An arginine projects from a helix of the target, a SpoVT-AbrB domain-containing protein from Hyphomicrobiales, offering both a positive charge and a long aliphatic stem. A 123-residue nanobody is designed against the surface around it.

Target sequence: MKAGRPPSWNPVAHLNSEVWTDVLTLASKARVTFPPAIRQRLPWLRGGAKYLLAVSEPGRRAELLPWDPTGQQAIERVRAAIDAAEAPERDDLALAAMDRFVRLSLDDAGRTTLSAPLASHLDTEVDQRVRVVVRGPRLWLWSERRWEAGRAARIAILANAERG

Starting nanobody: QVQLQESGGGLVQPGGSLRLSCAASGDFFFLYNMGWYRQAPGHQRELVAVKDTVNRTKYTESVKGRFTISRDNARKMVYLQMNSLKPEDTAVYYCNAESIILEGLDTDEYTYWGQGTQVTVSS

Co-folded model of the target and the binder:
């Protein structure tokens, strides 16, 4: 018996029942509006979150987290990890963190503006369509162009998981 | 997200030593608590050692003084030096990574496991 693995680790079964996605179009100045369908699916967003933490990730994507308390606690842990690094590396890690962790404000209509570093990371200057993916409490963004470019890699991950 | 690959397991005599390695792929390695767990046949998987993102370490009592966890963030490696091995150390050893970003979010998707490497201590 393998302790520590979820009892239902088959990725196909979980993907079919728990993932929601849509494509949103950025308005001027990189503004995105999360429709009620997204806000209803995320308890922390439906609960009136006013601020989000955006985390830039490899693959030109970002994950959005509620700021209070999850994002605040994450930033505190990131700061502690940077402070624990050796002095020559500490400054480089701090600078990298400034670009990778951005707080966004969300208004009552579900609108937020992607900061310039975030919009650049997502590669939204050519394609103003944003792919939104929700699974459980988790929310990700890509530009639609980058989402489609990554399709083959995501399919390969599933094929490899089934072989193991 | 991170993928983990263990190596360094094998057959060793009591009193011998082994060094396990775990190579991580993915970005932000310095933002993961890294650990080693083990599972013997018929037993639950148990923590062996952890080295968190602020360089604190924790060991299960039975390995204190014999095992040492270390990590190299630049190379994205974590190691377990196992000295004075005993037959009861025989198990499959798993590398584990836990994201400090997703802690507290209601999800079980913030931890990642390797495939495991067998360590056998016998005469």
């Amino acid at each position: 018996m393998k302790a520590g693995r979820p009892p239902s680790w088959n990725p196909v079964a979980h993907l079919n029942s728990e993932v929601w996605t849509d494509v949103l179009t950025l308005a001027s100045k990189a503004r995105v509006t999360f429709p009620p369908a997204i806000r209803q699916r995320l308890p922390w967003l439906r609960g009136g979150a006013k601020y989000l933490l955006a985390v830039s990730e490899p693959g030109r994507r970002a994950e959005l987290l509620p700021w209070d308390p999850t994002g605040q606690q994450a930033i505190e842990r990131v700061r502690a990890a940077i402070d624990a690094a050796e002095a020559p590396e500490r400054d480089d890690l701090a600078l990298a963190a400034m670009d990778r962790f951005v707080r966004l404000s969300l208004d009552d209509a579900g609108r937020t503006t992607l900061s310039a570093p975030l919009a650049s990371h997502l590669d939204t200057e050519v394609d103003q369509r944003v792919r939104v993916v929700v699974r459980g409490p988790r929310l990700w963004l890509w530009s639609e162009r980058r989402w489609e470019a990554g399709r083959a890699a995501r399919i390969a991950i599933l094929a490899n998981a089934e072989r193991g | 997200q991170v993928q983990l690959q263990e190596s360094g397991g094998g057959l060793v005599q009591p009193g011998g030593s082994l060094r396990l390695s775990c190579a991580a792929s993915g970005d932000f390695f310095f933002l993961y608590n890294m650990g080693w767990y083990r599972q013997a046949p018929g037993h639950q998987r148990e923590l062996v050692a952890v080295k968190d993102t602020v360089n604190r370490t924790k060991y299960t009592e039975s390995v204190k003084g014999r095992f040492t966890i270390s990590r190299d963030n630049a190379r994205k490696m974590v190691y377990l030096q196992m000295n004075s091995l005993k037959p009861e150390d025989t198990a499959v050893y798993y590398c584990n990574a836990e994201s400090i970003i997703l802690e507290g979010l209601d999800t079980d998707e913030y931890t990642y496991w390797g495939q495991g490497t067998q360590v056998t201590v016998s005469s």

All structures and binding changes described here are computed predictions, not observations. Residues are numbered sequentially along each chain, not by an antibody scheme.

The arginine is target Arg77, which the binder's CDR3 meets with Ile100 and Glu103. Nearby, binder Glu109 pairs with target Arg135 and Arg138. CDR1 reaches target Pro58, Leu93 and Arg100, while Val54 of CDR2 rests on target Ala80 and Ala84. Each variant is made from the best design so far, called the parent.

## Variant 1: Asp27 and Asn55

Changing Asp27 to Trp in CDR1 and Asn55 to Thr in CDR2 brings a predicted loss in affinity. Trp27 keeps the contact with target Pro58 and reaches Arg100, but Thr55 loses a faint touch on Ala84. As the binder shifts, its Val54 leaves Ala84 and its Glu103 loses packing and a backbone hydrogen bond with Arg77. These losses may outweigh the added aromatic surface.

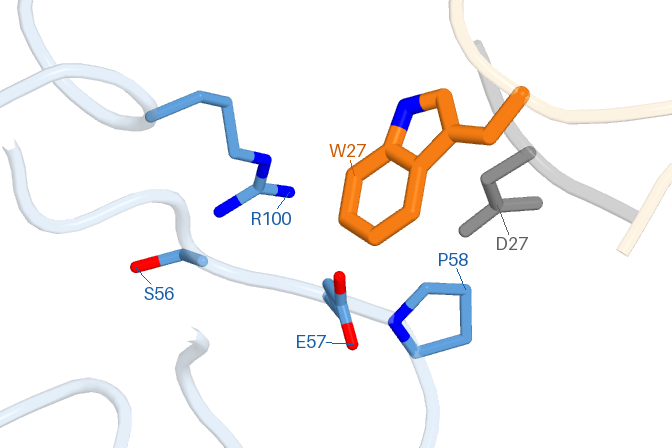
Asp27 to Trp near target Pro58 and Arg100, with the old side chain gray, the new one orange and target residues blue. Throughout, dashed lines are the polar contacts of just the one model drawn; a bond that most other predictions lack is treated as absent in the text.

## Variant 2: Glu103

The binder bearing Glu103 to Ser is predicted to engage the target about as tightly as the parent does. The glutamate forms a salt bridge and a backbone hydrogen bond with target Arg77, which the short serine only grazes. In the shifted pose, binder Phe30 gains target Ile82 and Glu109 settles against Arg138, perhaps compensating. The parent is retained.

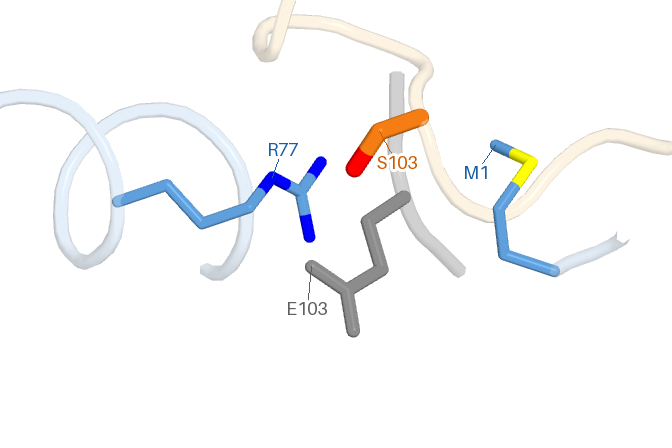
Glu103 to Ser, with target Met1 and Arg77.

## Variant 3: Phe28

Phe28 to Ile, in CDR1, seems to help binding in the model. The phenylalanine lies against target Ser56 and Arg100, whereas isoleucine keeps only Arg100. The smaller side chain may let the binder sit closer to the helices: its Phe30, Thr53 and Ile100 gain target Ile82, Ala81 and Val78, respectively, although CDR3 gives up contacts with Pro66 and Pro137. This variant becomes the parent.

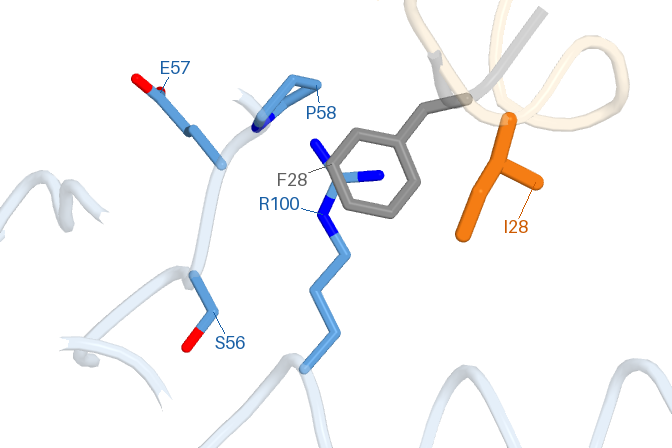
Phe28 to Ile beside target Ser56, Pro58 and Arg100.

## Variant 4: Ile101 and Leu102

Versus the parent, the variant with Ile101 to Tyr and Leu102 to Asn is predicted to bind far worse. In the parent, these CDR3 residues cover a hydrophobic patch, Ile101 against target Val55 and Phe101, and Leu102 against Leu65. The variant cannot be placed reliably, so its contacts are unknown. Tyrosine may be too large, or asparagine too short and polar.

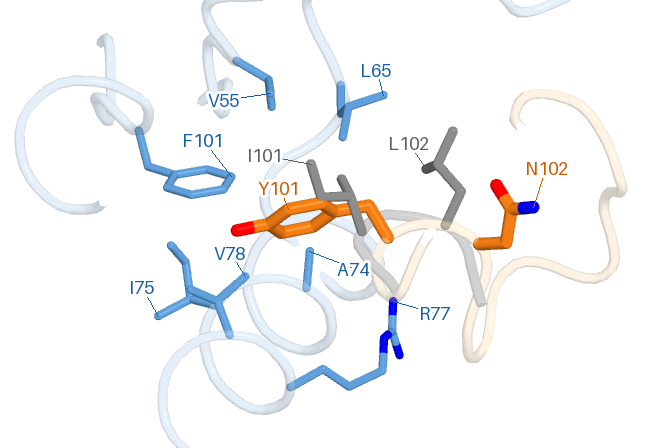
Ile101 to Tyr and Leu102 to Asn, laid onto the parent's pose near target Val55, Leu65 and Phe101.

## Variant 5: Asp27 and Phe30

The predicted effect of Asp27 to Arg with Phe30 to Pro is much weaker binding. The parent's Asp27 now forms a salt bridge with target Arg100, and its Phe30 covers Ala81, Ile82 and Leu93. No dependable pose emerges for the variant. Arginine would bring like charges together, and proline could distort CDR1, so either may be responsible.

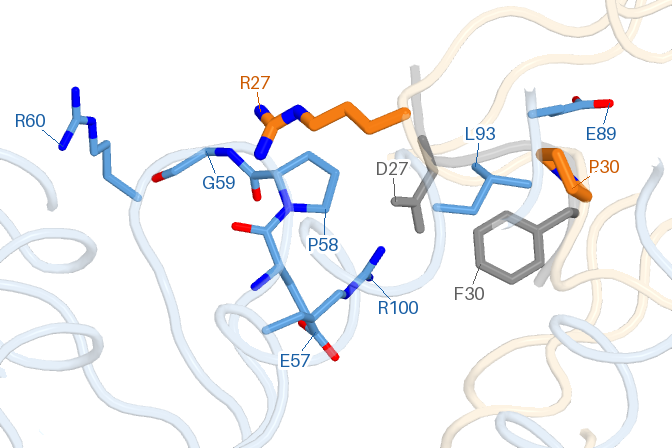
Asp27 to Arg and Phe30 to Pro, superposed on the parent's pose near target Leu93 and Arg100.

## Variant 6: Leu102 and Thr107

Leu102 to His together with Thr107 to Pro gives a predicted gain in affinity. Histidine preserves the leucine's contact with target Leu65 and adds a hydrogen bond to Glu63, suiting a spot where nonpolar and acidic side chains meet. Position 107 makes no lasting contact before or after, though proline may stiffen CDR3. The pose shifts, and the two contributions cannot be separated. Both changes are carried forward.

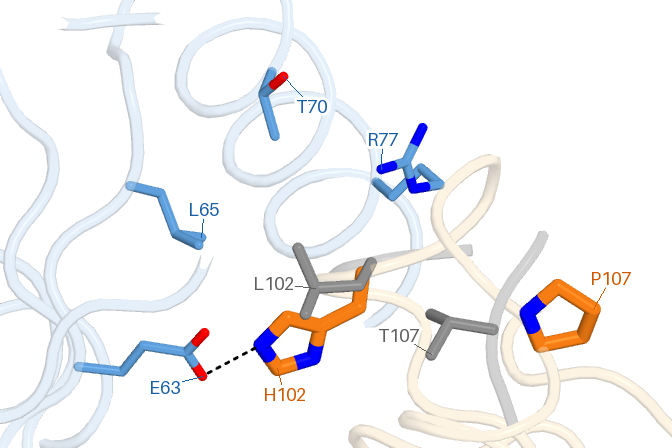
Leu102 to His and Thr107 to Pro, with target Glu63, Leu65, Thr70 and Arg77.

## Variant 7: Thr53

With Thr53 changed to Phe in CDR2, the binder is expected to hold the target less tightly than the parent does. The ring keeps the threonine's contact with target Ala81 and adds Arg77, but its bulk appears to displace the binder. Binder Ile101 loses its backbone hydrogen bond to Arg77, Ile100 leaves Val78, and Asp27 leaves Pro58.

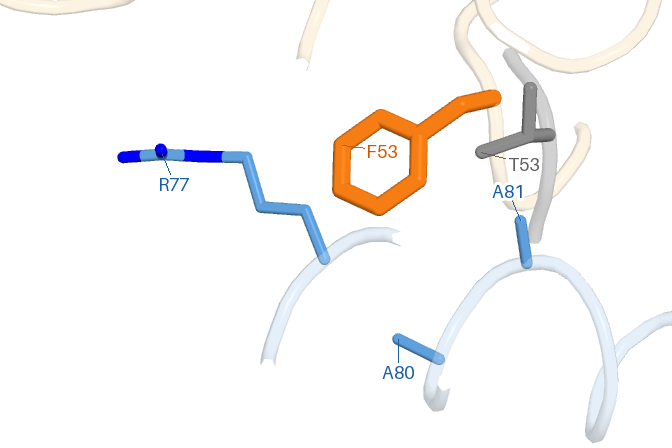
Thr53 to Phe beside target Arg77, Ala80 and Ala81.

## Variant 8: Val54

Val54 to Gly appears to hurt predicted binding badly. Valine covers target Ala80 and Ala84, while glycine only brushes Ala84. The binder's Asp27 salt bridge to Arg100 and Ile101 backbone bond to Arg77 also disappear. Alanines leave a flat, nonpolar helix face, and the valine probably anchors CDR2 there.

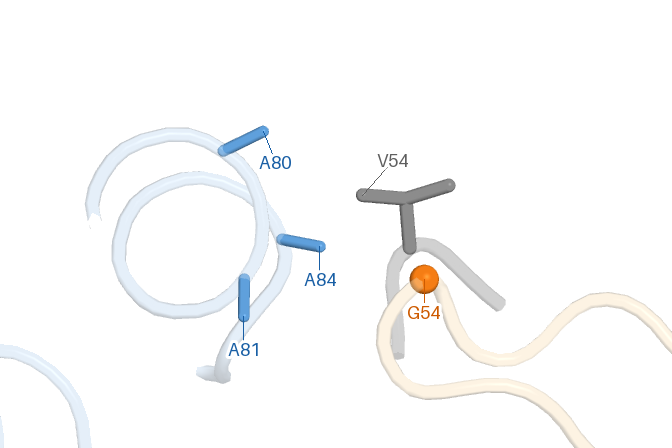
Val54 to Gly opposite target Ala80, Ala81 and Ala84.

## Variant 9: Gly26 and Asp27

Compared with the parent, a variant carrying Gly26 to Glu and Asp27 to Ile binds worse in the model. Like the glycine, Glu26 only skims the target's Pro58 loop, and uncharged Ile27 cannot keep the salt bridge to Arg100. The binder shifts, gaining hydrogen bonds from Asn55 to the target's Ala84 backbone and from His102 to Arg138. These apparently do not offset the lost bridge and binder Ile101's lost contacts with Arg77 and Phe101.

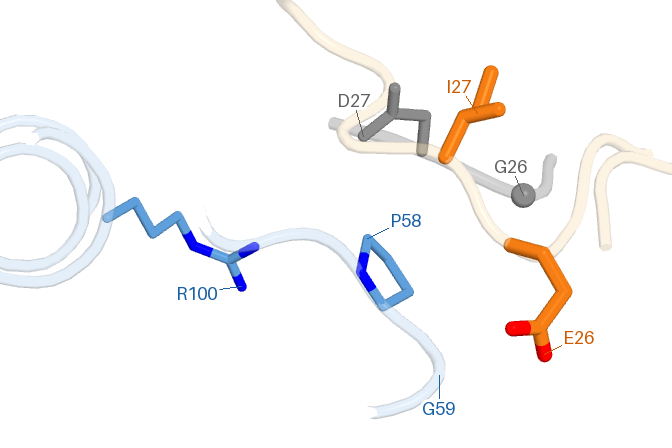
Gly26 to Glu and Asp27 to Ile near target Pro58, Gly59 and Arg100.

## Variant 10: Ile28 and Glu103

Ile28 to Phe combined with Glu103 to Asp is predicted to weaken binding greatly. In the parent, Ile28 touches target Arg100 and Glu103 pairs with Arg77; the variant has no trustworthy pose. Restoring phenylalanine undoes an earlier gain, and aspartate has a shorter reach than glutamate. Since serine was tolerated at 103 in an earlier parent, a lost salt bridge alone is a doubtful explanation.

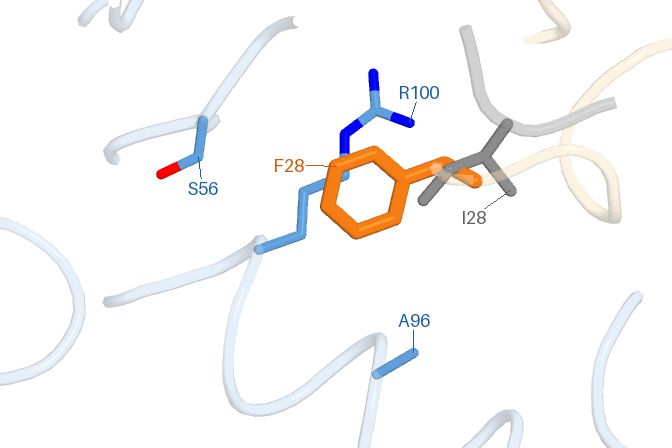
Ile28 to Phe, with target Ser56, Ala96 and Arg100.

## Variant 11: His102 and Tyr110

Changing His102 to Phe and Tyr110 to Thr, both in CDR3, produces a large computed loss in affinity. Phe102 spreads across target Val55, Glu57, Glu63 and Leu65 but cannot keep the histidine's hydrogen bond to Glu63. Tyr110 lies against target Arg138 and hydrogen bonds to it, whereas threonine makes no persistent contact. Broader packing at 102 does not appear to repay these losses.

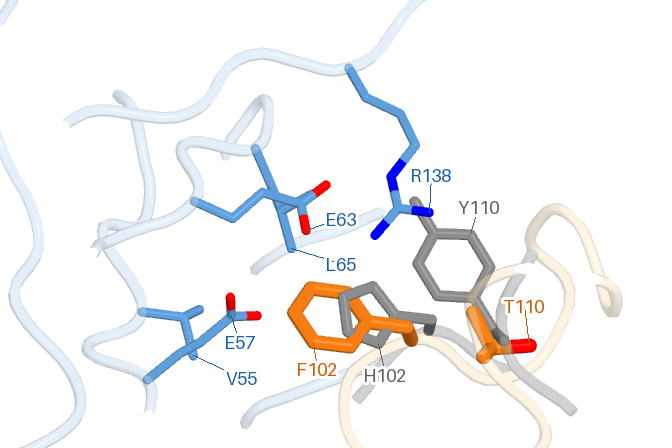
His102 to Phe and Tyr110 to Thr, with target Glu63, Leu65 and Arg138.

## Variant 12: Tyr110

The binder bearing Tyr110 to Ile is predicted to engage the target far less tightly than the parent does, and its position becomes uncertain. Isoleucine, like threonine, is short and branched next to the backbone. Target Arg138 probably favors tyrosine's flat ring and far-reaching hydroxyl.

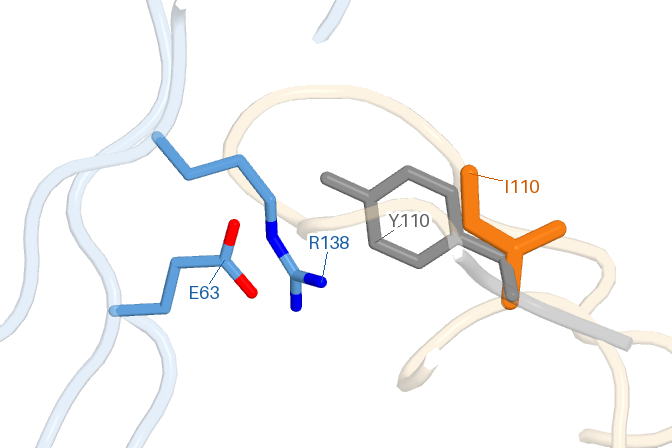
Tyr110 to Ile, laid onto the parent's pose beside target Glu63 and Arg138.

## Variant 13: Ile101

Ile101 to Leu seems to hurt binding in the model. Leucine still meets target Ala74 and Phe101, but loses the isoleucine's contact with Val55 and its backbone hydrogen bond to Arg77. The two side chains are isomers, so this patch appears to select for shape as well as hydrophobicity.

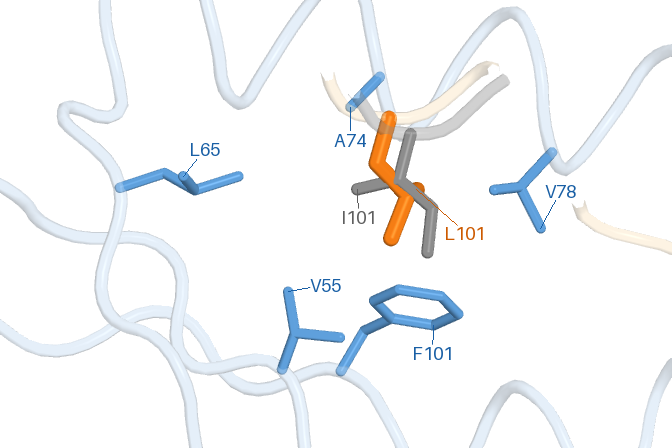
Ile101 to Leu among target Val55, Ala74, Val78 and Phe101.

## Variant 14: His102

Against the parent, His102 to Ile is predicted to bind far worse, and it yields no credible pose. Isoleucine cannot replace the histidine's hydrogen bond to target Glu63. Yet leucine also lacks that bond and supported a complex beside Leu65 in earlier parents, so branching next to the backbone may be an additional problem.

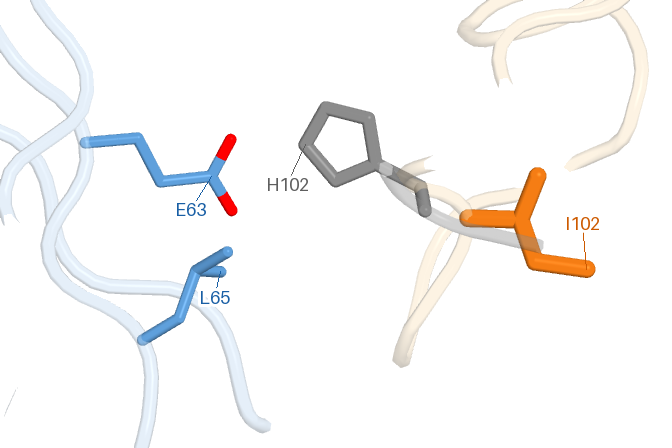
His102 to Ile beside target Glu63 and Leu65.

## Variant 15: Gly26

The computed effect of Gly26 to Pro is much weaker binding. Glycine makes only a glancing contact with target Pro58, and proline makes no stable one. Further along CDR1, however, Phe30 lifts away from target Ala81 and Ile82. Proline probably restricts the backbone conformation that positions the loop.

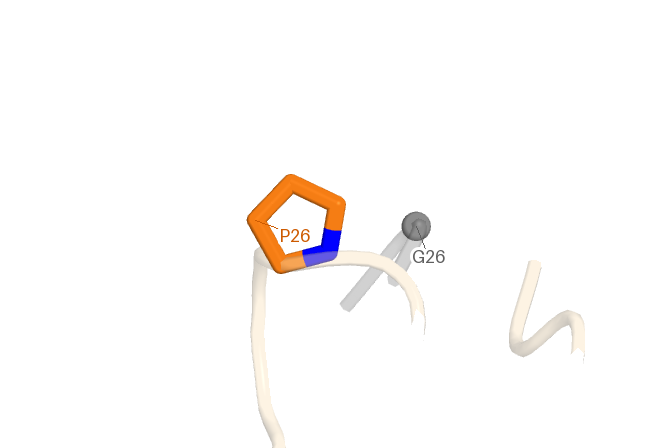
Gly26 to Pro, with the parent laid onto the new pose and no target residue close enough to draw.

## Variant 16: Phe30 and Glu109

Phe30 to Ala with Glu109 to Tyr registers as a predicted gain in affinity. Tyr109 trades the glutamate's salt bridges for packing along target Arg135, Gly136, Pro137 and Arg138, plus a backbone hydrogen bond with Arg138, although binder Tyr110 loses its own bond to that arginine. Ala30 gives up target Ala81 and Ile82 but keeps Leu93. Perhaps because space is freed, binder Ile28 reaches Ala96 and Leu31 reaches Leu93 and Ala97. Either change could drive the gain, and both enter the parent.

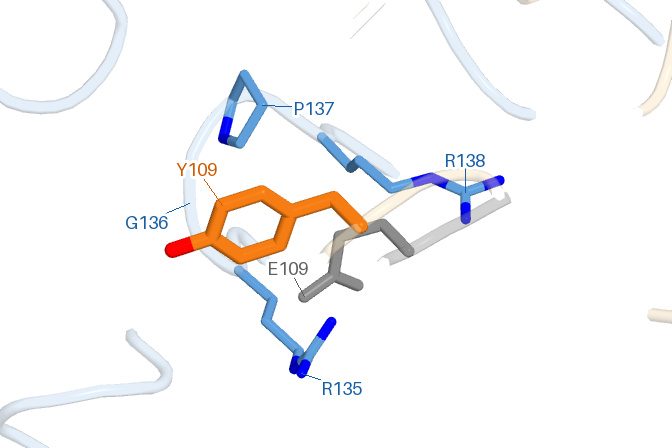
Glu109 to Tyr along target Arg135, Gly136, Pro137 and Arg138.

## Variant 17: Thr53 and Tyr109

Carrying Thr53 to Ile and Tyr109 to Pro, the binder is predicted to hold the target much less tightly than the parent does. Ile53 turns a light touch on the helix into firm contact with target Ala80 and Ala81, but Pro109 abandons the stretch from Arg135 to Arg138. CDR1 also loses its new contacts with Leu93, Ala96 and Ala97. Removing the tyrosine is a plausible cause, though it is not tested alone.

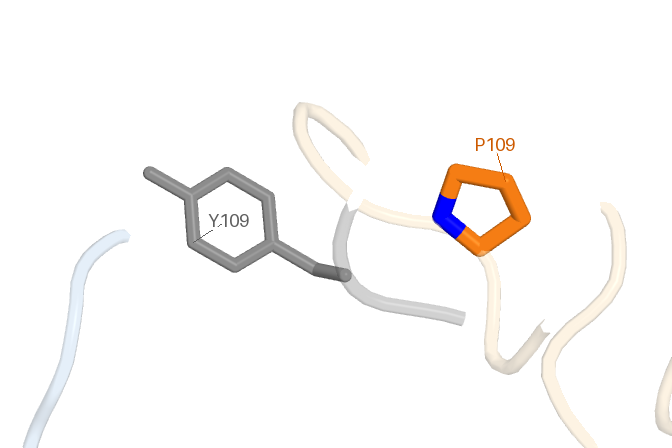
Tyr109 to Pro, with the parent laid onto the new pose and no target residue near enough to show.

## Variant 18: Leu31 and Val54

Leu31 to Val with Val54 to Gly appears to damage predicted binding severely. The parent's Leu31 contacts target Leu93 and Ala97, and its Val54 covers Ala80 and Ala84. With both shortened, the binder finds no reliable placement. Glycine at 54 was already very costly alone, so the effect of Val31 remains unknown.

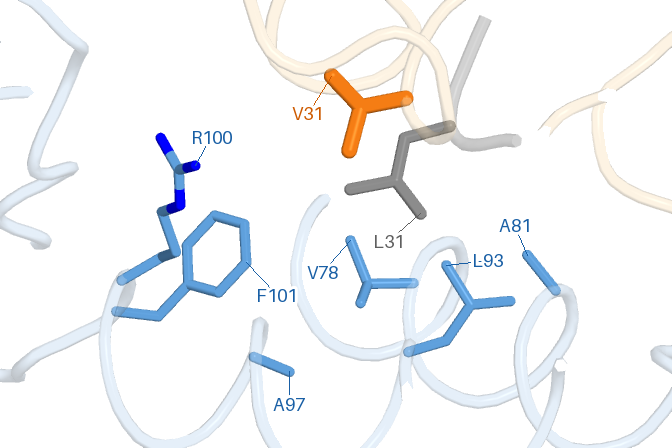
Leu31 to Val near target Leu93, Ala97 and Phe101.

## What the target asks of a binder

The best design is variant 16, predicted to bind far better than the start through a confidently modelled interface. It carries Phe28 to Ile, Phe30 to Ala, Leu102 to His, Thr107 to Pro and Glu109 to Tyr.

Final nanobody: QVQLQESGGGLVQPGGSLRLSCAASGDIFALYNMGWYRQAPGHQRELVAVKDTVNRTKYTESVKGRFTISRDNARKMVYLQMNSLKPEDTAVYYCNAESIIHEGLDPDYYTYWGQGTQVTVSS

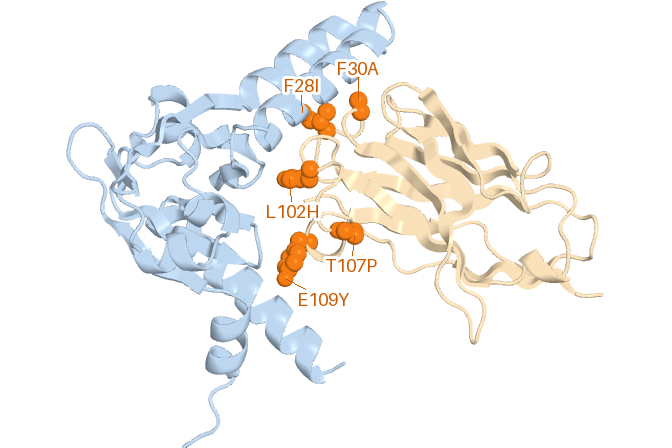
The final complex, with the target pale blue, the binder pale orange and side chains that differ from the start as orange spheres.

The predictions favor a CDR3 whose Ile100 and Ile101 make backbone hydrogen bonds with target Arg77, with Ile101 fitted against Val55, Ala74 and Phe101. The Glu103 salt bridge appears less important. Histidine suits binder position 102, between target Glu63 and Leu65, and tyrosines suit 109 and 110, beside Pro137 and Arg138.

On the target's helices, the predictions favor aliphatic side chains of modest size: binder Ile28, Ala30 and Leu31 against Leu93, Ala96 and Ala97, and Val54 against Ala80 and Ala84. An acid at binder position 27 complements target Arg100, although its role is never isolated.

The changes to avoid, by the same predictions, are proline at binder position 26, phenylalanine at 53, glycine at 54, leucine at 101, isoleucine at 102 and short branched residues at 110. Added bulk appears useful only when it leaves the contacts along the Arg77 helix in place.